# Interface mutations in a minibinder against a Flavobacteriales DUF3109 protein

A phenylalanine near the C terminus of the target, a DUF3109 domain-containing protein from Flavobacteriales, touches more residues of the starting 63-residue minibinder than any other part of the site. All structures and binding effects described here are computed, and none is measured.

Target sequence: MVEIEDKIISDELFEKKFVCDLQKCKGGCCVEGDSGAPLKSKEIREIAKNLSIIKSEMSTKGLSAIKNNDFHYVDSDGEKVTKLVDGKECVFVVFDENNIAKCSIESAYRKNKINFNKPISCHLYPVRVKKYDSFTSINVDSWHICKPACECGTELNVPVFKFLKDAIIRSWGLDFFNHLDFIYNDFFNKKN

Starting binder: NPDLPSIRIRLSEWPKHRAVIRRVLREFPDRNSITPVIDGGEIADIFSNRDLYRKIRDALARQ

The two are predicted to dock like this:
Amino acid sequence: MVEIEDKIISDELFEKKFVCDLQKCKGGCCVEGDSGAPLKSKEIREIAKNLSIIKSEMSTKGLSAIKNNDFHYVDSDGEKVTKLVDGKECVFVVFDENNIAKCSIESAYRKNKINFNKPISCHLYPVRVKKYDSFTSINVDSWHICKPACECGTELNVPVFKFLKDAIIRSWGLDFFNHLDFIYNDFFNKKN
Amino acid sequence: NPDLPSIRIRLSEWPKHRAVIRRVLREFPDRNSITPVIDGGEIADIFSNRDLYRKIRDALARQ
């Protein structure tokens, strides 16, 4: 366990090796691994605002699933999540010619069509964040571990927090990432 | 746990001690017994292994 400010962080952020290798995992560990992507209320508004543009990146199945612009619902745990196609993949997932899953929201963002990237919960995957009254818990989702991504991360010797650098900076800023890197180098990096 | 021994160093001063601490950890590799806590510009290493705490404390005192 590591503590930085009000955040309690699993050792797995530093010890778990993880790189999403789309050629091996087909995008399964990046997006498809959950029952719907958790959405914050602000993210629901941003997606709704940009939905017509995001639709230009979506699959036919995804478009059919949101005919009434109903891209989110409240799950059994009371969490706001993205809708699924036939109870499987997120409505925003698109499979390319090599059967690799990609996010339609991220595609629109990368093409500079919108100013909102994929939901932060998807960007942080496999890192899971839970807010409590006095602290924030940052863990790695071990039950959704994509084996090919873990194998690729091990081969490249890349801890999951380094793979997720941009998502971590988006969430908590550069100073927080630099504290993670400081702890990694002095406590977890065996080559040092 | 407030009863565990700790070593408290300012983050700006940590690099001066890094080599000594790493040398002890290479010889006595029980990193999982150390909880690093960063708060208020300091790092506190909280030890669940008192022997490792004493080794690092004594090594720091000798530099």

That residue, Phe187, lies in a target helix with His179, Phe182, Ile183 and Asp186. The binder's first helix meets this surface through Leu11, Trp14, Arg18 and Arg22. Its second strand pairs with the target's N-terminal strand, while loop residue Arg31 and third-strand residues Ile43 and Asp45 lie against Phe187. Each candidate below carries one mutation and is compared with the incumbent, the best design up to that point.

## The strand pairing

Following I38M, in the binder's second strand, the complex is predicted to be less stable. Ile38 forms backbone hydrogen bonds with target Glu3 and Glu5 and rests its side chain against Ile4, His179 and Ile183. The methionine candidate cannot be placed reliably on the target, so a preference for the compact, branched shape of isoleucine is only an inference.

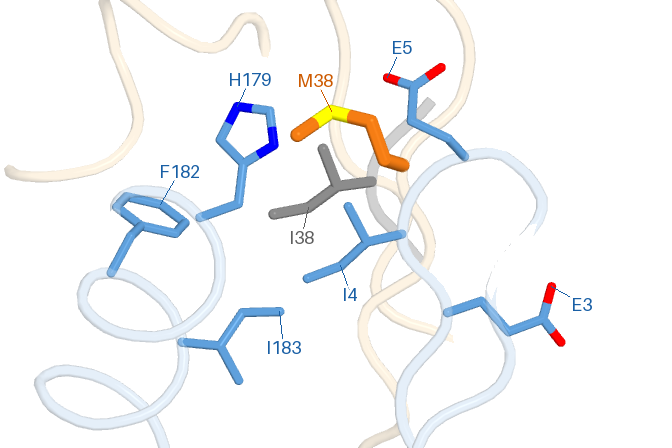
I38M laid onto the earlier design's pose, with the old side chain gray, the new one orange and target Glu3, Ile4, Glu5, His179, Phe182 and Ile183 blue. In every panel, a dashed line is a polar contact in that particular model; the discussion ignores those that don't recur across predictions.

The computed effect of D39K on binding is favorable. Asp39, next along the strand, only grazes target Glu5, whereas lysine lies against it and binder Gly40 gains a backbone hydrogen bond to the same residue. Exchanging a negative charge for a positive one probably suits this acidic stretch. The candidate becomes the incumbent.

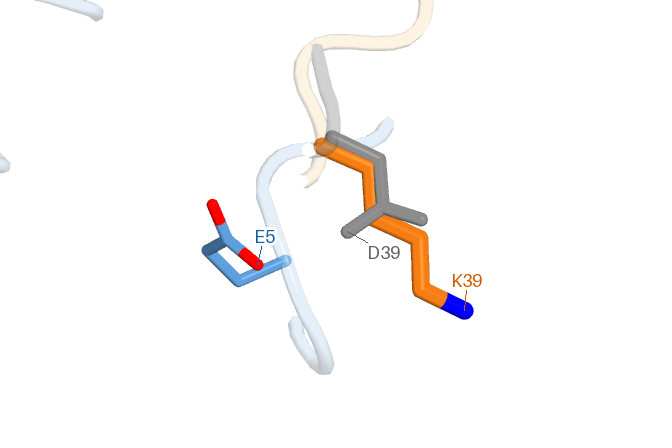
D39K beside target Glu5.

Swapped into the incumbent, K39R leaves predicted binding about the same. Arginine trades the packing against target Glu5 for a hydrogen bond to its backbone and a salt bridge with Glu3. Either basic side chain appears to serve here, and Lys39 is retained.

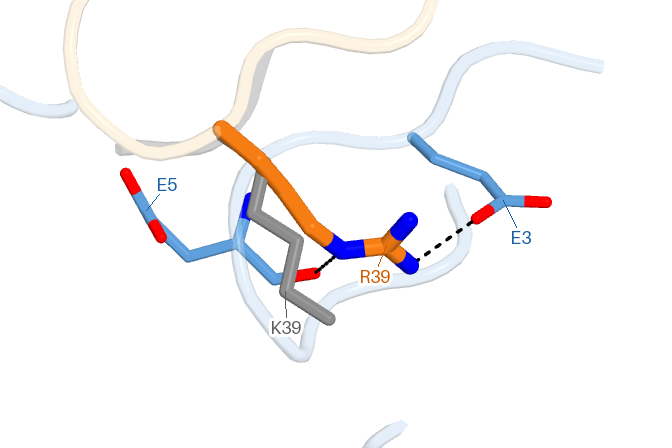
K39R with target Glu3 and Glu5.

With I38S present, the binder's hold on the target is expected to loosen sharply. In the incumbent, Ile38 contacts target Ile4, His179, Phe182 and Ile183, bridging the strand and the helix. No dependable pose emerges for serine, which is probably too small and polar to fill this largely nonpolar space.

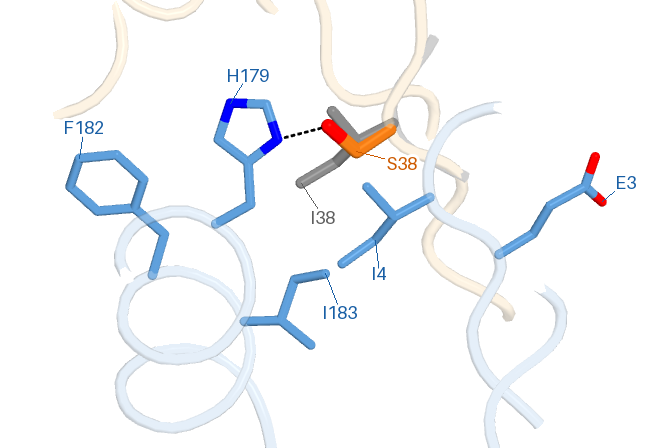
I38S among target Glu3, Ile4, His179, Phe182 and Ile183.

P36N greatly weakens modelled binding. Pro36, also in the second strand, sits against target Val2, Ile183 and Phe187 and shares a backbone hydrogen bond with Glu3. The placement of the asparagine candidate is uncertain, but losing a rigid, nonpolar ring plausibly costs both packing and backbone order. Proline stays.

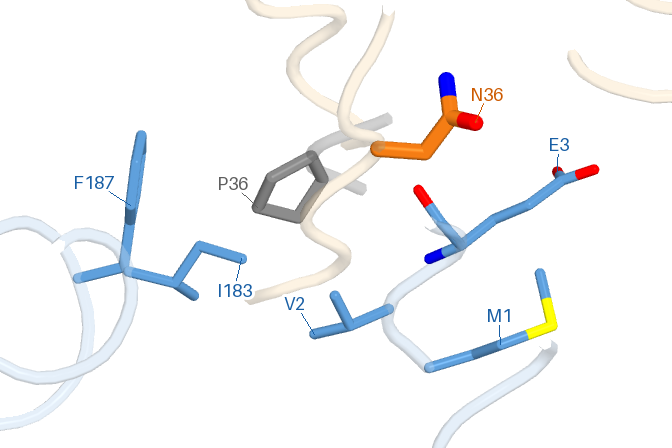
P36N with target Met1, Val2, Glu3, Ile183 and Phe187.

## The loop and the adjoining strand

Predicted affinity falls with R31A. In the incumbent, Arg31 lies against target Phe187 and hydrogen-bonds to its backbone, while alanine scarcely reaches it. Binder Trp14 gains packing on target Asp186, and binder Arg22 gains hydrogen bonds to the backbone of Asn185 and Asn192, but these apparently do not compensate.

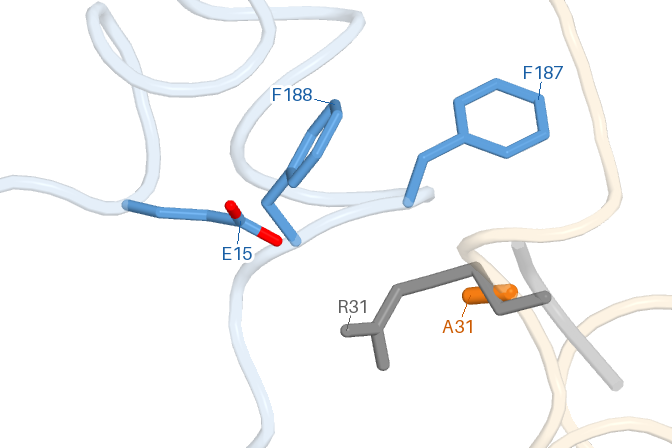
R31A near target Glu15, Phe187 and Phe188.

Following R31G, the modelled complex is less stable. Glycine keeps neither of the arginine's interactions with target Phe187 and may also make the loop more flexible. New contacts from binder Arg22 to the target Asn185 backbone and from binder Lys39 to Glu3 are not enough to displace the incumbent.

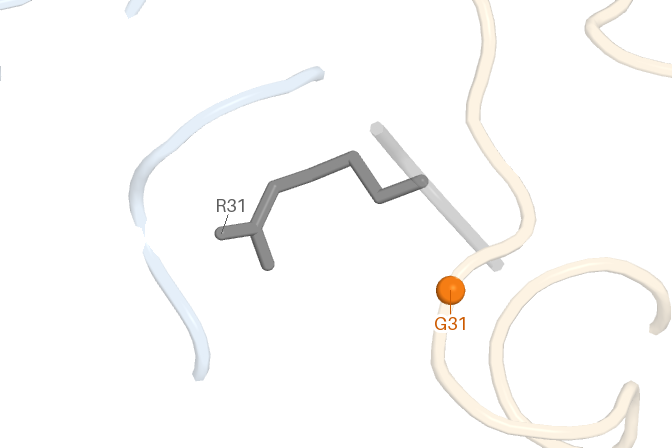
R31G, with the old binder laid onto the new pose and no target residue close enough to draw.

R31V has a favorable predicted effect on binding. Valine gives up the hydrogen bond to target Phe187 but keeps the packing, and binder Arg22 gains hydrogen bonds to the Asn185 and Asn192 backbone. Because those same bonds appear with alanine, the likelier source of the benefit is a compact nonpolar side chain large enough to reach Phe187. Val31 is carried forward.

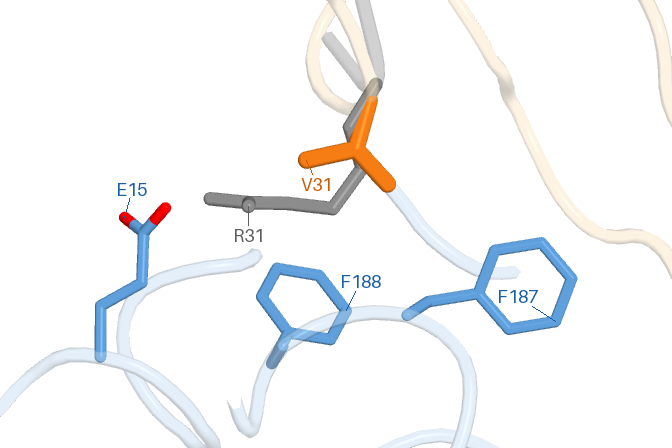
R31V near target Glu15, Phe187 and Phe188.

Introduced into the incumbent, V37R does not appreciably alter computed binding. Both side chains at this second-strand position lie against target Glu3, and arginine forms no salt bridge despite its complementary charge. Binder Arg22 also loses its hydrogen bond to the target Asn185 backbone. Val37 is kept.

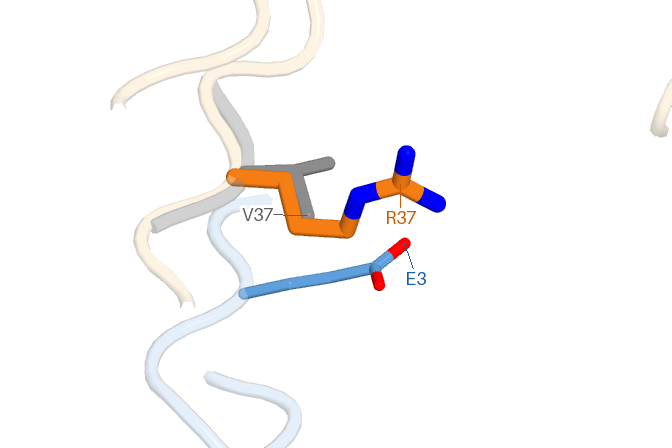
V37R beside target Glu3.

## The face of the target helix

With R18Y in the first helix, the binder's hold is predicted to loosen greatly. Arg18 forms a salt bridge with target Asp186, whereas tyrosine merely rests against it, and binder Arg22 loses its bond to the Asn185 backbone. A neutral aromatic ring seems a poor substitute for a positive charge beside this carboxylate.

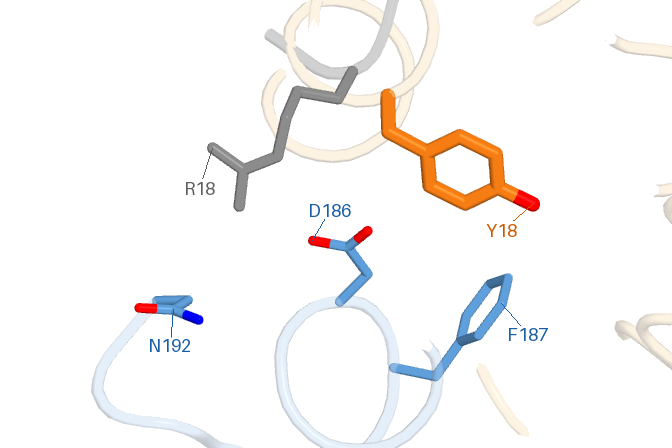
R18Y with target Asp186, Phe187 and Asn192.

I38F severely weakens predicted binding. Isoleucine fits among target Ile4, His179, Phe182 and Ile183, but the phenylalanine candidate yields no trustworthy pose. Together with the methionine result, this suggests that hydrophobicity alone is insufficient and that the space also selects for shape.

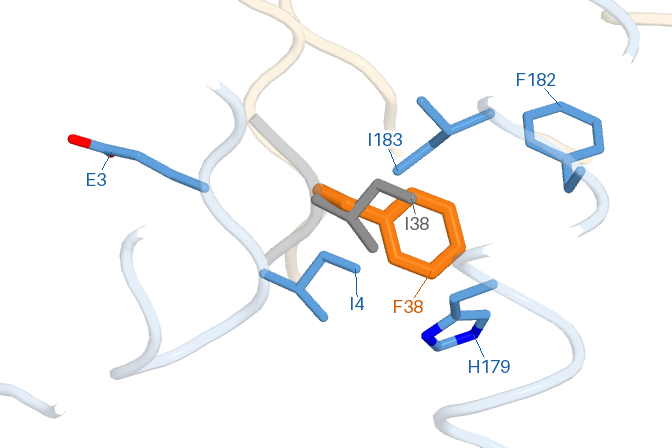
I38F among target Glu3, Ile4, His179, Phe182 and Ile183.

Computed affinity drops steeply with R22F. From the first helix, Arg22 hydrogen-bonds to the backbone of target Asn185 and Asn192 and lies against the latter. Phenylalanine contacts Asp186 and Phe187 instead, and binder Asp45 loses its packing on Phe187. The ring cannot donate hydrogen bonds, which probably accounts for part of the loss.

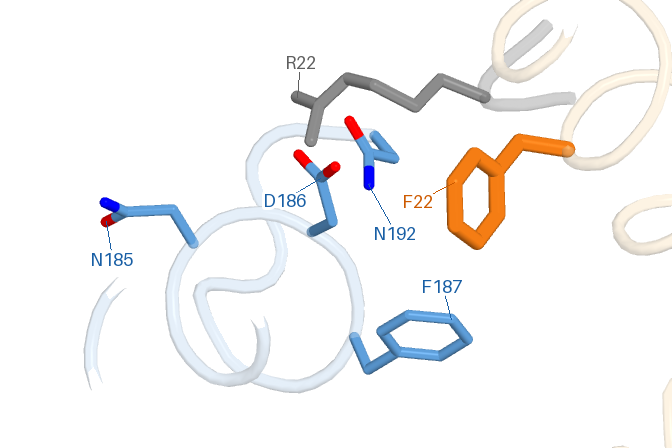
R22F with target Asn185, Asp186, Phe187 and Asn192.

## The periphery and the target's C-terminal end

Following F28N, the complex is predicted to be more stable. Neither residue at this binder loop position makes a persistent contact with the target, so the contacts do not explain the result. An effect on the loop's own conformation is possible. Asn28 joins the incumbent.

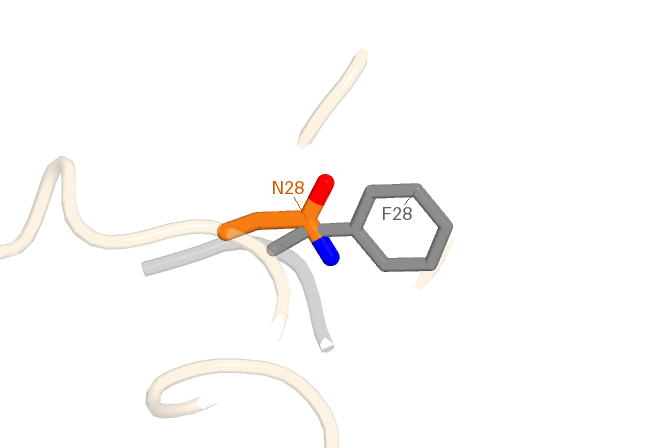
F28N, with no target residue close enough to draw.

The modelled effect of R22E on binding is unfavorable. In this incumbent, Arg22 lies against target Asp186 and hydrogen-bonds to the backbone of Asn185, Asp186 and Asn189. Glutamate lacks those donor groups and brings a negative charge close to Asp186, where repulsion is likely. Arg22 stays.

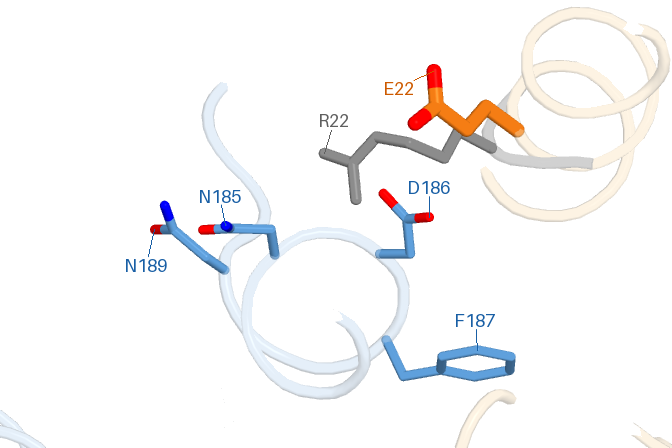
R22E with target Asn185, Asp186, Phe187 and Asn189.

Placed in the incumbent, V31M impairs predicted binding. Valine touches target Phe187, while methionine, though longer, holds no lasting contact with the target. Its flexible chain may settle less readily at this loop position than a short, branched one.

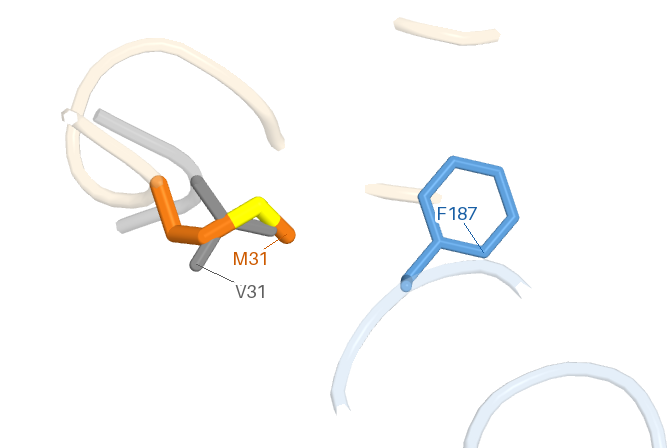
V31M beside target Phe187.

## The hydrophobic patch

When I38S is made in the current incumbent, the binder's hold is expected to loosen. This time the candidate has an interpretable pose: serine keeps the backbone hydrogen bonds to target Glu3 and Glu5, touches Ile4 and hydrogen-bonds to His179. Packing on Phe182 and Ile183 disappears, however, and binder Pro36 also loses Ile183. Strand pairing and an added polar bond apparently cannot replace that nonpolar contact.

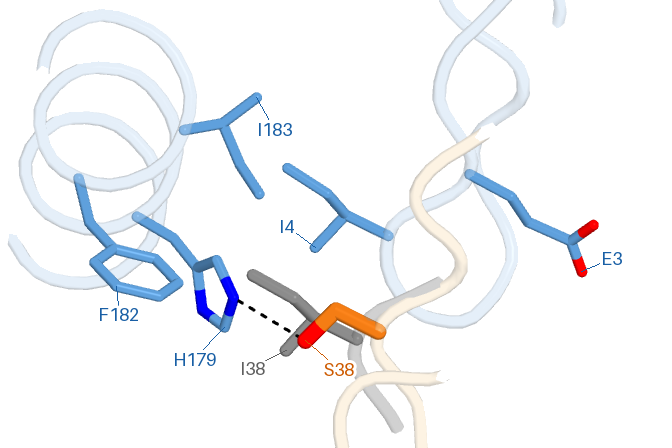
I38S with target Glu3, Ile4, His179, Phe182 and Ile183.

D45M improves predicted binding. Both side chains at this third-strand position lie against target Phe187, but methionine offers the ring a nonpolar, polarizable surface and probably avoids the cost of partly burying a carboxylate. The candidate becomes the incumbent even though binder Val31 loses its own contact with Phe187.

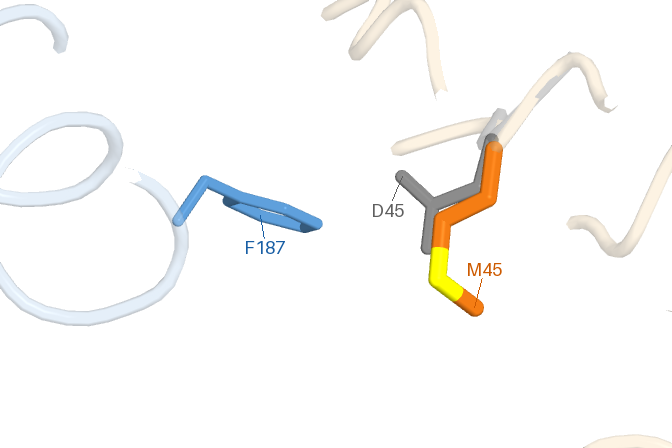
D45M beside target Phe187.

## The assembled interface

The best design overall carries F28N, R31V, D39K and D45M, and its predicted binding is far better than that of the start. Its interface is modelled with confidence and includes binder Ile34 against target Phe187 and a salt bridge from binder Lys39 to target Glu3.

Final binder: NPDLPSIRIRLSEWPKHRAVIRRVLRENPDVNSITPVIKGGEIAMIFSNRDLYRKIRDALARQ

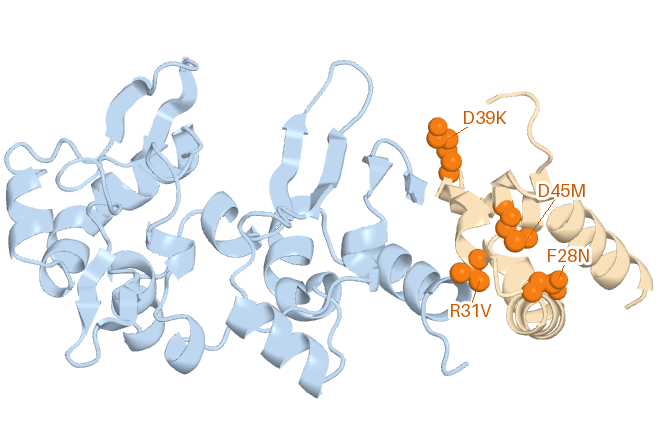
The whole final complex, with the target pale blue, the binder pale orange and the side chains that differ from the start as orange spheres.

The predictions favor a binder that pairs a strand with the backbone of target Glu3 and Glu5 while covering Phe182, Ile183 and Phe187 with nonpolar side chains. On the binder, Pro36 and Ile38 do both jobs, and Leu11, Trp14, Ile34 and Ile43 add packing, although these four are not varied. Methionine is preferred to aspartate at position 45, and valine is the best residue tried at 31. Asparagine is favored over phenylalanine at 28 for reasons the contacts leave open.

Around this patch, the predictions favor positive side chains on the binder: Arg18 for target Asp186, Arg22 for the target's C-terminal backbone, and lysine or arginine at 39 for Glu3 and Glu5. They disfavor aromatic replacements at binder positions 18 and 22, acidic residues at 22 and 39, asparagine at 36, very small or long flexible residues at 31, and small polar, unbranched or aromatic substitutes for Ile38.